The target is the B30.2/SPRY domain-containing protein from Streblomastix strix.

Target sequence: MKKISKTQQKNNCISLSQVLENGVYSVEAVFENTDNNWNGVGIVQDSYNIPDDSRPDQSPGQAHMAVYGVQIFSGNTWCKGNRTDGNAKFQNNQIIKMEYDSEKGTLIFFLDNIQQPVYITGIKEKVRFMIYLYNSGSSCTIRSLKKLAAPTSVYMPNEKAVLW

Starting minibinder sequence: EQEILEAFKADFFSLAGLDPNDPDLKLIPATPEEARKFAAELGIEIAYWFKAVDKNGNIVFGAGYDPTTDVTAVVD

Folding the sequences together gives this model.
């Protein structure tokens, strides 16, 4: 078990230490005790030192981040401050997966193993995976952080690429 | 270090799904090597690490707290 939890009600963008380069990476996250709001999964620039109480959808942090979730309904995707709708709303106890492909420069999301249509493209710099939490007592279990031999994502007719 | 342990012992055990009053478990600071292993398993940098050990000295879980983020963590 690999689990983090909030002791205070404040914004936390928490980066994973693995730098995403030279391969395909995946990570799974499961949230608990959230309001099904104010939580999310994404990436942050490797070079950015994340301030305390940072929201990934507001300045200054937003310029350095992309995230699936955050605001009401948790289905939004934010990329450097720009919101794109189209991904499914997620809630507590669902498995959210990110797949990053360093060769293609893409970040693709899965909800309960269902590939989501809105994804990030054009990533040409070192990034790390990121978890966003807000509510006191809320938690995130980190599952299956691993490097893959090949991408598992596929072309979707309704996909929508958001440029990093 | 001792202040963090006292302040968050109950939180650590709750996060691990265990009873903080279990007489067979003891929470003590992790060694630097153990802290590095816990951080590597978690995949997140945490400033302070502790270990819960059983009566035989076996590690049951690692627990961490970072005062810059106010985040607790558990690894088992």
């Amino acid at each position: 078990m690999k689990k983090i939890s909030k002791t205070q009600q404040k914004n936390n963008c928490i980066s994973l230490s693995q730098v995403l380069e030279n391969g395909v990476y995946s990570v799974e996250a499961v949230f608990e005790n959230t309001d099904n709001n104010w939580n999310g999964v994404g990436i942050v620039q490797d070079s950015y030192n994340i301030p305390d109480d940072s929201r990934p959808d507001q300045s200054p942090g937003q310029a350095h981040m992309a995230v699936y979730g955050v605001q009401i309904f948790s289905g939004n995707t934010w990329c450097k401050g720009n919101r794109t709708d189209g991904n499914a709303k997620f809630q507590n106890n669902q498995i959210i997966k990110m797949e990053y492909d360093s060769e293609k420069g893409t970040l693709i999301f899965f909800l309960d193993n269902i590939q989501q249509p809105v994804y990030i493209t054009g990533i040409k710099e070192k990034v790390r995976f990121m978890i966003y939490l807000y509510n006191s007592g809320s938690s995130c279990t980190i599952r299956s952080l691993k490097k893959l031999a090949a991408p598992t994502s596929v072309y979707m007719p309704n996909e929508k690429a958001v440029l990093w | 270090e001792q202040e963090i342990l006292e302040a968050f012992k109950a939180d650590f055990f709750s996060l691990a799904g265990l009873d903080p009053n279990d007489p067979d478990l003891k929470l003590i600071p992790a060694t630097p090597e153990e802290a590095r292993k816990f951080a590597a398993e978690l995949g997140i940098e945490i400033a302070y690490w502790f270990k819960a050990v059983d009566k035989n000295g076996n590690i049951v879980f690692g627990a961490g707290y970072d005062p810059t983020t106010d985040v607790t963590a558990v690894v088992d």

All structures and binding outcomes described here come from computation, and none has been measured.

The first round makes the replacement D76->V in the binder, and the result is a large predicted loss. D76, at the end of the binder's fourth strand, rests against the target's M1 and hydrogen-bonds to its backbone through both main chain and side chain. Valine cannot make the side-chain bond, which may help fasten the strand's end. The variant has no reliable modelled pose, and the starting design remains the incumbent.

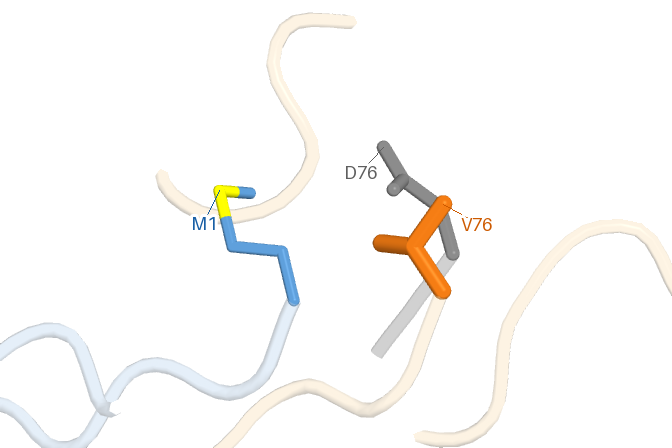
D76->V beside the target's M1, with the old side chain in gray, the new one in orange and target residues in blue. These views use one predicted model apiece and draw its polar contacts as dashes; some don't hold up in repeat predictions, and the text doesn't count them.

Round 2 combines F8->K and V71->I, and the modelled interaction gets much stronger. In the binder's first helix, F8 lies against the target's T7, which lysine only grazes. On the fourth strand, V71 packs against the target's I4, while the larger isoleucine also reaches N12 and I14, plausibly filling a partly hydrophobic site better. The binder's D70 also rearranges its hydrogen bonds around the target's T7 and Q8. This round cannot divide the credit between the replacements, and both enter the new incumbent.

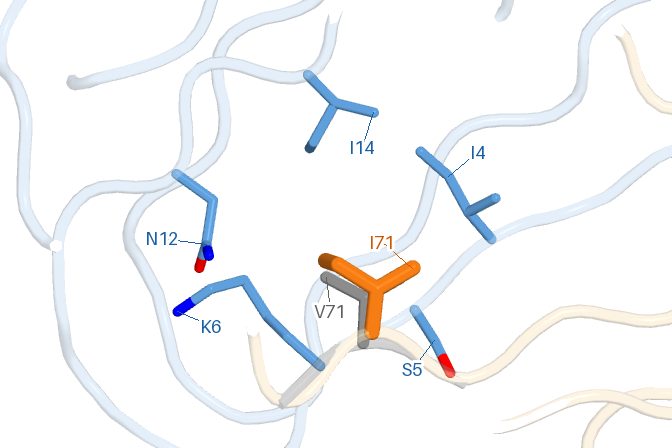
V71->I among the target's I4, S5, K6, N12 and I14.

Next, L15->Y is predicted to weaken binding greatly. Leucine extends from the binder's first helix to cover the target's K3 and S5. A rigid aromatic ring with a hydroxyl may not fit that space, although no dependable pose emerges to show it. L15 stays.

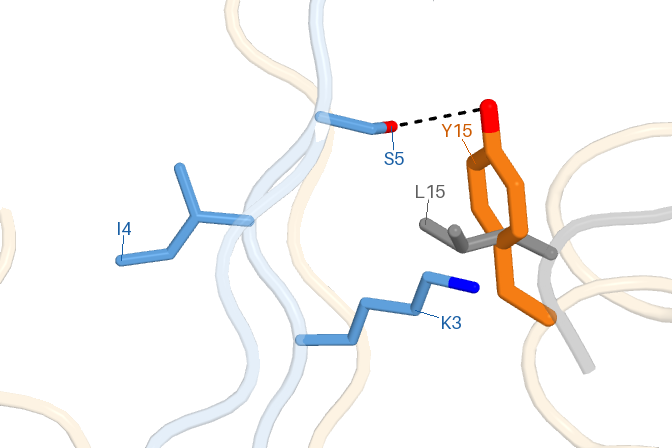
L15->Y near the target's K3, I4 and S5.

In round 4, D70->V with V74->E comes out far behind in the prediction. Both sit on the binder's fourth strand. D70 hydrogen-bonds to the target's T7 and Q8, while V74 packs on the target's M1 and pairs with the backbone of K3. The replacements remove a polar group from a hydrogen-bonding site and put a charge beside methionine. Either could be costly, but the variant cannot be placed with confidence and the effects cannot be separated. Both are dropped.

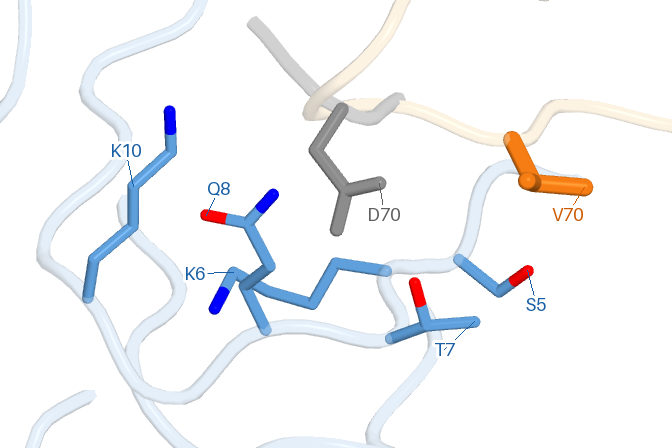
D70->V, overlaid on the earlier design's pose, with the target's S5, K6, T7, Q8 and K10.

Round 5 tries L15->F, for a large predicted loss. Where leucine covers the target's K3 and S5, phenylalanine lies over S5 and T7. Hydrogen bonds from the binder's E41 to the target's K2 and from D70 to the backbone of T7 also disappear. Since phenylalanine and tyrosine both fare badly, the ring's shape is a likelier problem than the hydroxyl. The incumbent keeps leucine.

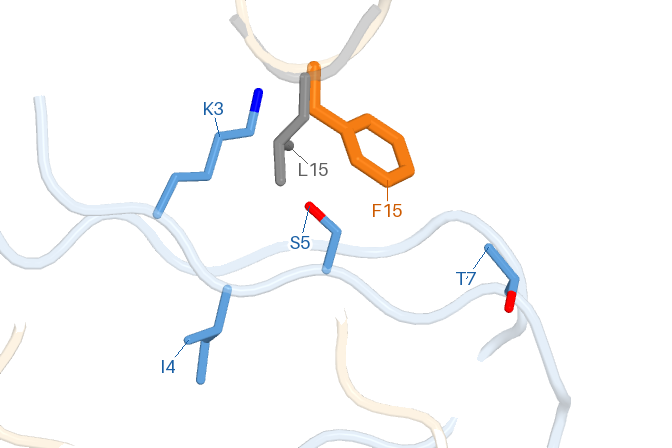
L15->F alongside the target's K3, I4, S5 and T7.

The reversal I71->V, in round 6, is predicted to impair binding. Valine still touches the target's I4 and I14 but falls short of N12. This isolates one replacement from round 2 and shows that isoleucine's extra carbon contributes in the model, so I71 is retained. The loss is smaller than the earlier gain, leaving room for a contribution from the binder's K8.

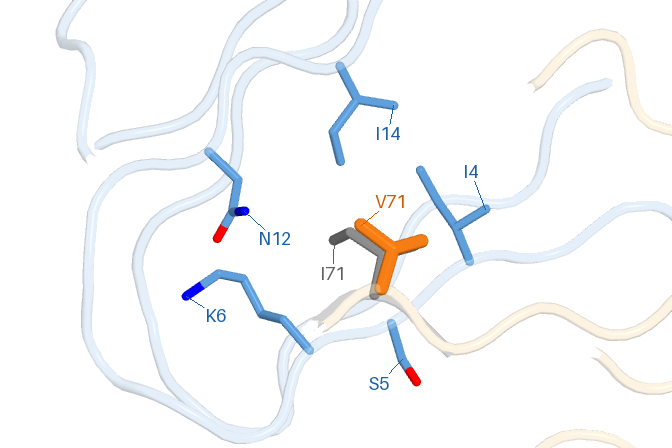
I71->V with the target's I4, S5, K6, N12 and I14.

With A73->R in round 7, the modelled interaction gets much weaker. This alanine on the binder's fourth strand only brushes the target's K3 and I4, and the arginine variant yields no trustworthy pose. Light contact need not mean spare room: a long, charged side chain may crowd the paired strands or be repelled by nearby target lysines. Alanine remains.

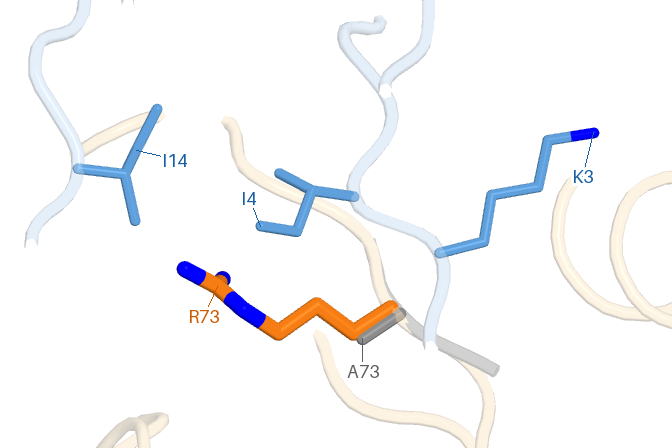
A73->R near the target's K3, I4 and I14.

Round 8 makes V75->G, which is predicted to impair binding severely. V75 has little contact with the target's M1 and K2, yet without it no convincing complex is modelled. Valine favors strand geometry and glycine makes a backbone flexible, so this residue may matter mainly by holding the binder's fourth strand in shape. The replacement is discarded.

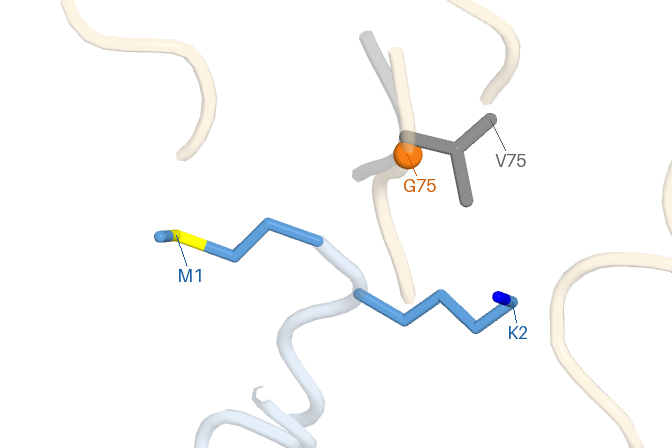
V75->G beside the target's M1 and K2.

In round 9, E1->L comes out ahead in the prediction. Neither glutamate nor leucine at the binder's N terminus makes lasting contact with the target. Elsewhere, the binder's I44 picks up packing on the target's I142, and D70 loses a hydrogen bond to the backbone of T7. These distant shifts do not clearly explain the result. L1 joins the incumbent.

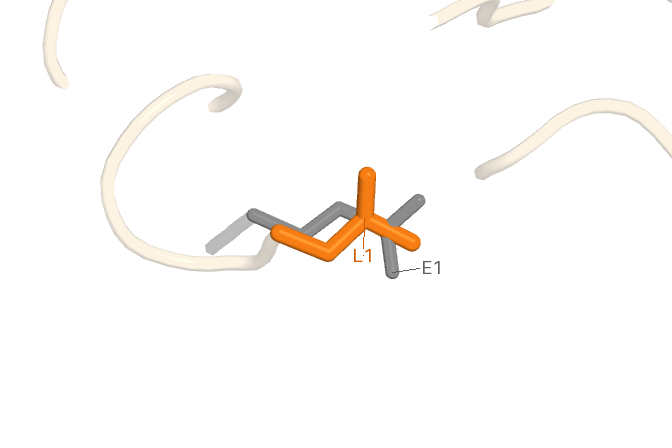
E1->L, with no target residue close enough to be drawn.

Round 10 pairs I44->V with I71->M and gives a large predicted loss. From a binder loop, I44 nestles among the target's hydrophobic I4, I14, L16 and I142, whereas valine reaches only I14. Methionine at 71 keeps isoleucine's contacts with the target's I4, N12 and I14 and adds S5 and K6. The thinner packing at 44 is a plausible cause, but flexible methionine could also be a poorer fit despite its reach. Neither is carried forward.

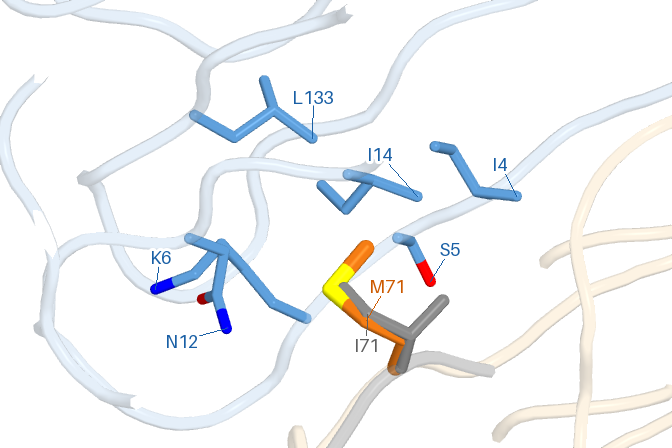
I71->M among the target's I4, S5, K6, N12, I14 and L133.

The replacement T72->I, in round 11, is predicted to strengthen binding. Both residues pair the binder's fourth strand with the backbone of the target's S5, but isoleucine also packs against S5 and T7. It keeps threonine's strand-friendly branching while offering more nonpolar surface. Nearby, the binder's T69 now touches the target's I14, and D70 trades side-chain hydrogen bonds for main-chain bonds to T7. This variant becomes the incumbent.

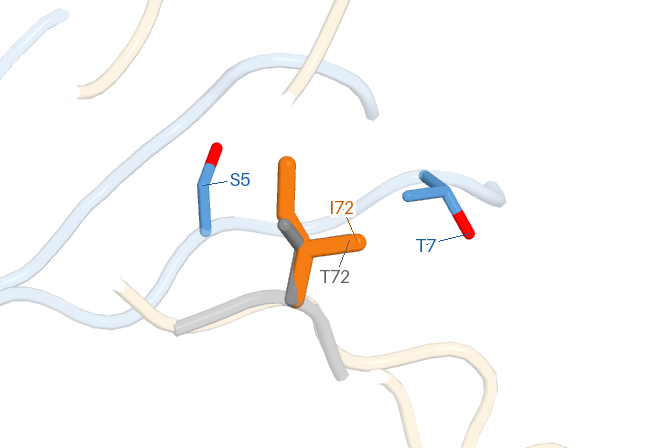
T72->I next to the target's S5 and T7.

Round 12 tests I72->L, and predicted binding is essentially unchanged. Leucine preserves the backbone pairing with the target's S5 but packs on K6 in place of S5 and T7. The contacts just gained by the binder's T69 and D70 vanish at no evident cost, suggesting that nonpolar surface at 72 matters more than one exact arrangement. I72 stays.

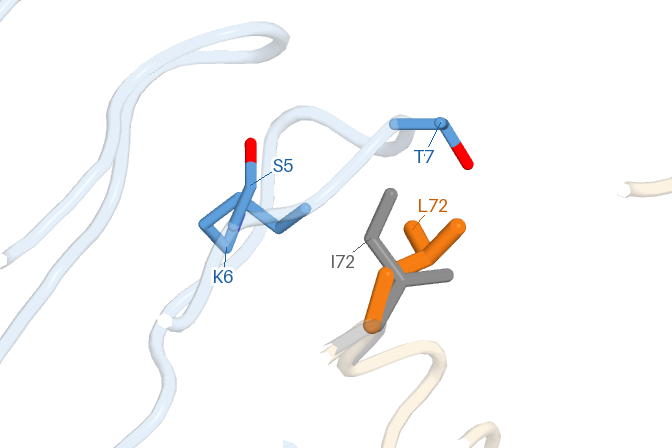
I72->L with the target's S5, K6 and T7.

I72->Y, in round 13, also comes out level in the prediction. Tyrosine keeps the backbone pairing and spreads across the target's S5, K6 and T7. The binder's T69 and D70 give up the same contacts as with leucine, but form hydrogen bonds to the target's K10 and Q8, respectively. This position seems open enough to take a ring, though without benefit, so the incumbent stands.

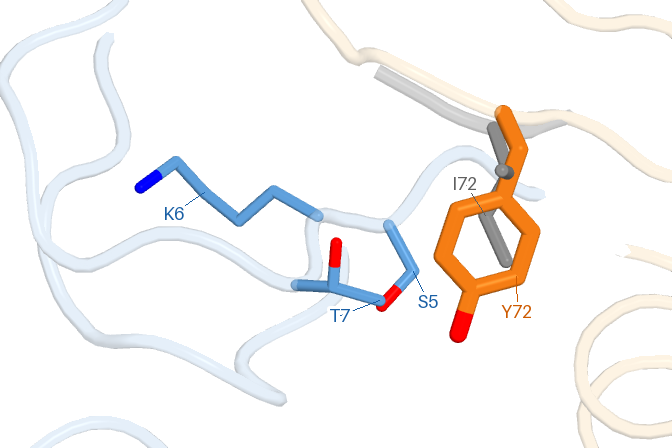
I72->Y over the target's S5, K6 and T7.

Round 14 brings I72->R, and the modelled interaction weakens sharply. Arginine still pairs with the backbone of the target's S5 and touches T7, but no longer packs on S5. The binder's T69 and D70 lose the contacts that leucine and tyrosine also give up harmlessly, so those changes are an unlikely explanation. More probably, a positive charge is unwelcome beside this lysine-rich stretch of the target. Isoleucine is kept.

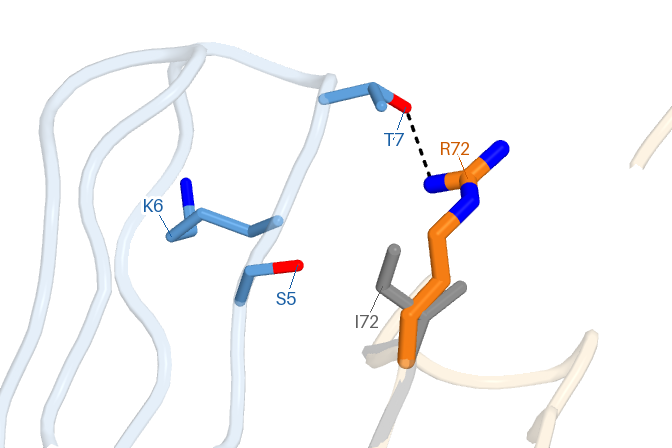
I72->R by the target's S5, K6 and T7.

In round 15, D70->E makes no appreciable difference to predicted binding. In the incumbent, D70 forms main-chain hydrogen bonds with the target's T7, packs against Q8 and K10, and makes a salt bridge with K10. Glutamate reproduces all of this, presumably because the flexible lysine can meet an acid of either length. D70 is retained.

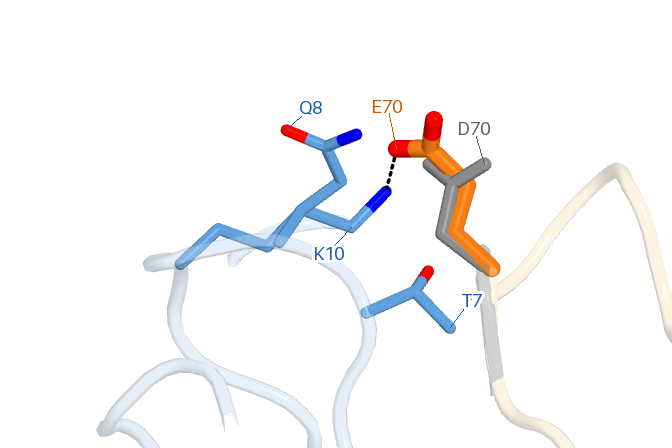
D70->E near the target's T7, Q8 and K10.

Round 16 combines I44->V and I71->T, which together are predicted to weaken binding greatly. Valine at 44 keeps the target's I14 and L16 but loses I4 and I142. Isoleucine at 71 packs against the target's I4, K6, N12 and I14, while the smaller, polar threonine merely skims I4, S5 and I14. The binder's T69 also loses touch with I14, and D70 its packing on K10. Both replacements uncover the same hydrophobic patch, and both are set aside.

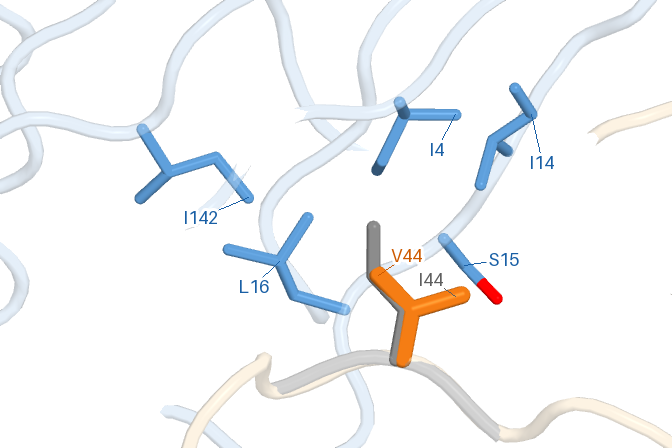
I44->V among the target's I4, I14, S15, L16 and I142.

On its own in round 17, I71->T comes out behind in the prediction. Threonine makes only glancing contact with the target's S5, K6, T7 and I14 and leaves I4, while the binder's T69 moves its backbone hydrogen bond from N12 to K6. As with valine, a smaller side chain seems to underfill the site. The loss is milder than in round 16, which suggests that shortening I44 carries its own cost. The incumbent is unchanged.

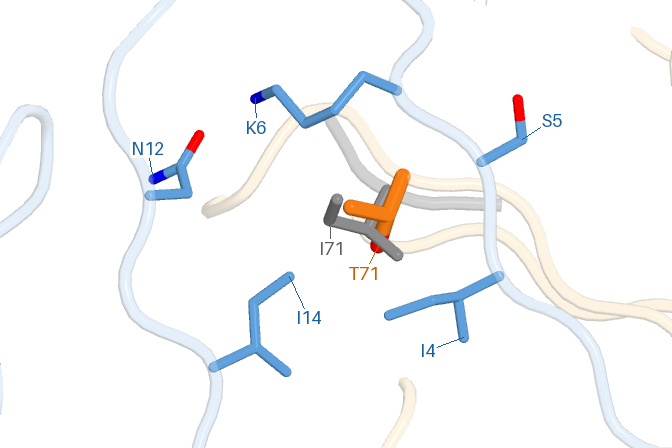
I71->T with the target's I4, S5, K6, N12 and I14.

Round 18 makes D11->M and A73->I, with a large predicted loss. Methionine in the binder's first helix now packs on the target's T7, and isoleucine at 73 on I4, where the old residues hardly made contact. However, the binder's L42 leaves I4, and G43 loses its hydrogen bonds to the target's S17. The binder's A40 and E41 instead contact the target's K2, S17 and L145. Added bulk may push this part of the binder out of register, though neither replacement can be blamed alone. Both are rejected.

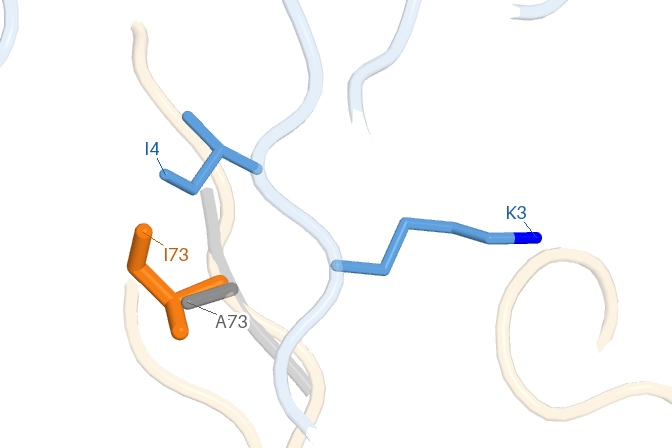
A73->I beside the target's K3 and I4.

The best design overall is the incumbent from round 11. It carries E1->L, F8->K, V71->I and T72->I, has a confidently modelled interface, and is predicted to bind much more strongly than the starting design.

Final sequence: LQEILEAKKADFFSLAGLDPNDPDLKLIPATPEEARKFAAELGIEIAYWFKAVDKNGNIVFGAGYDPTTDIIAVVD

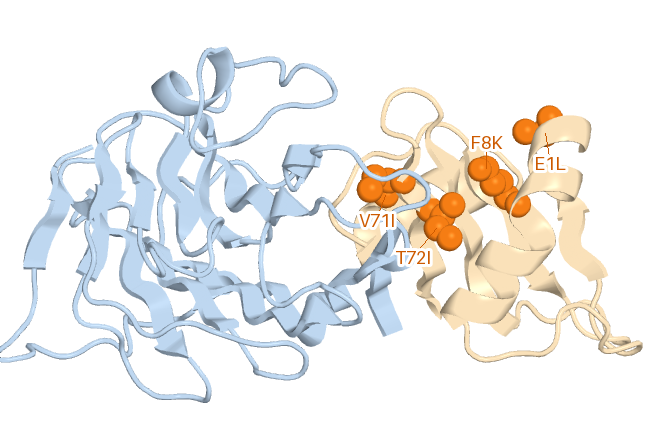
The whole final complex, with the target in pale blue, the binder in pale orange and the side chains that differ from the start as orange spheres.

For this target, the predictions favor a binder strand that pairs with the N-terminal segment, using the backbones of binder residues 70, 72, 74 and 76 to meet the target's T7, S5, K3 and M1. Along that strand they favor an acid at 70 near the target's K10, isoleucine, leucine or tyrosine at 72, and the existing A73, V74, V75 and D76, although V74 is tested only in combination. Isoleucines at 44 and 71 cover the hydrophobic patch around the target's I4 and I14, with the binder's L42 alongside and G43 bonded to the target's S17. Leucine at 15 suits the surface over the target's K3 and S5.

The predictions disfavor smaller side chains at 71 and probably 44, aromatic rings at 15, arginine at 72 or 73, glycine at 75 and valine at 76. Extra bulk at 11 and 73 together also fares poorly, so new contacts appear to help only when they leave the surrounding interface in place.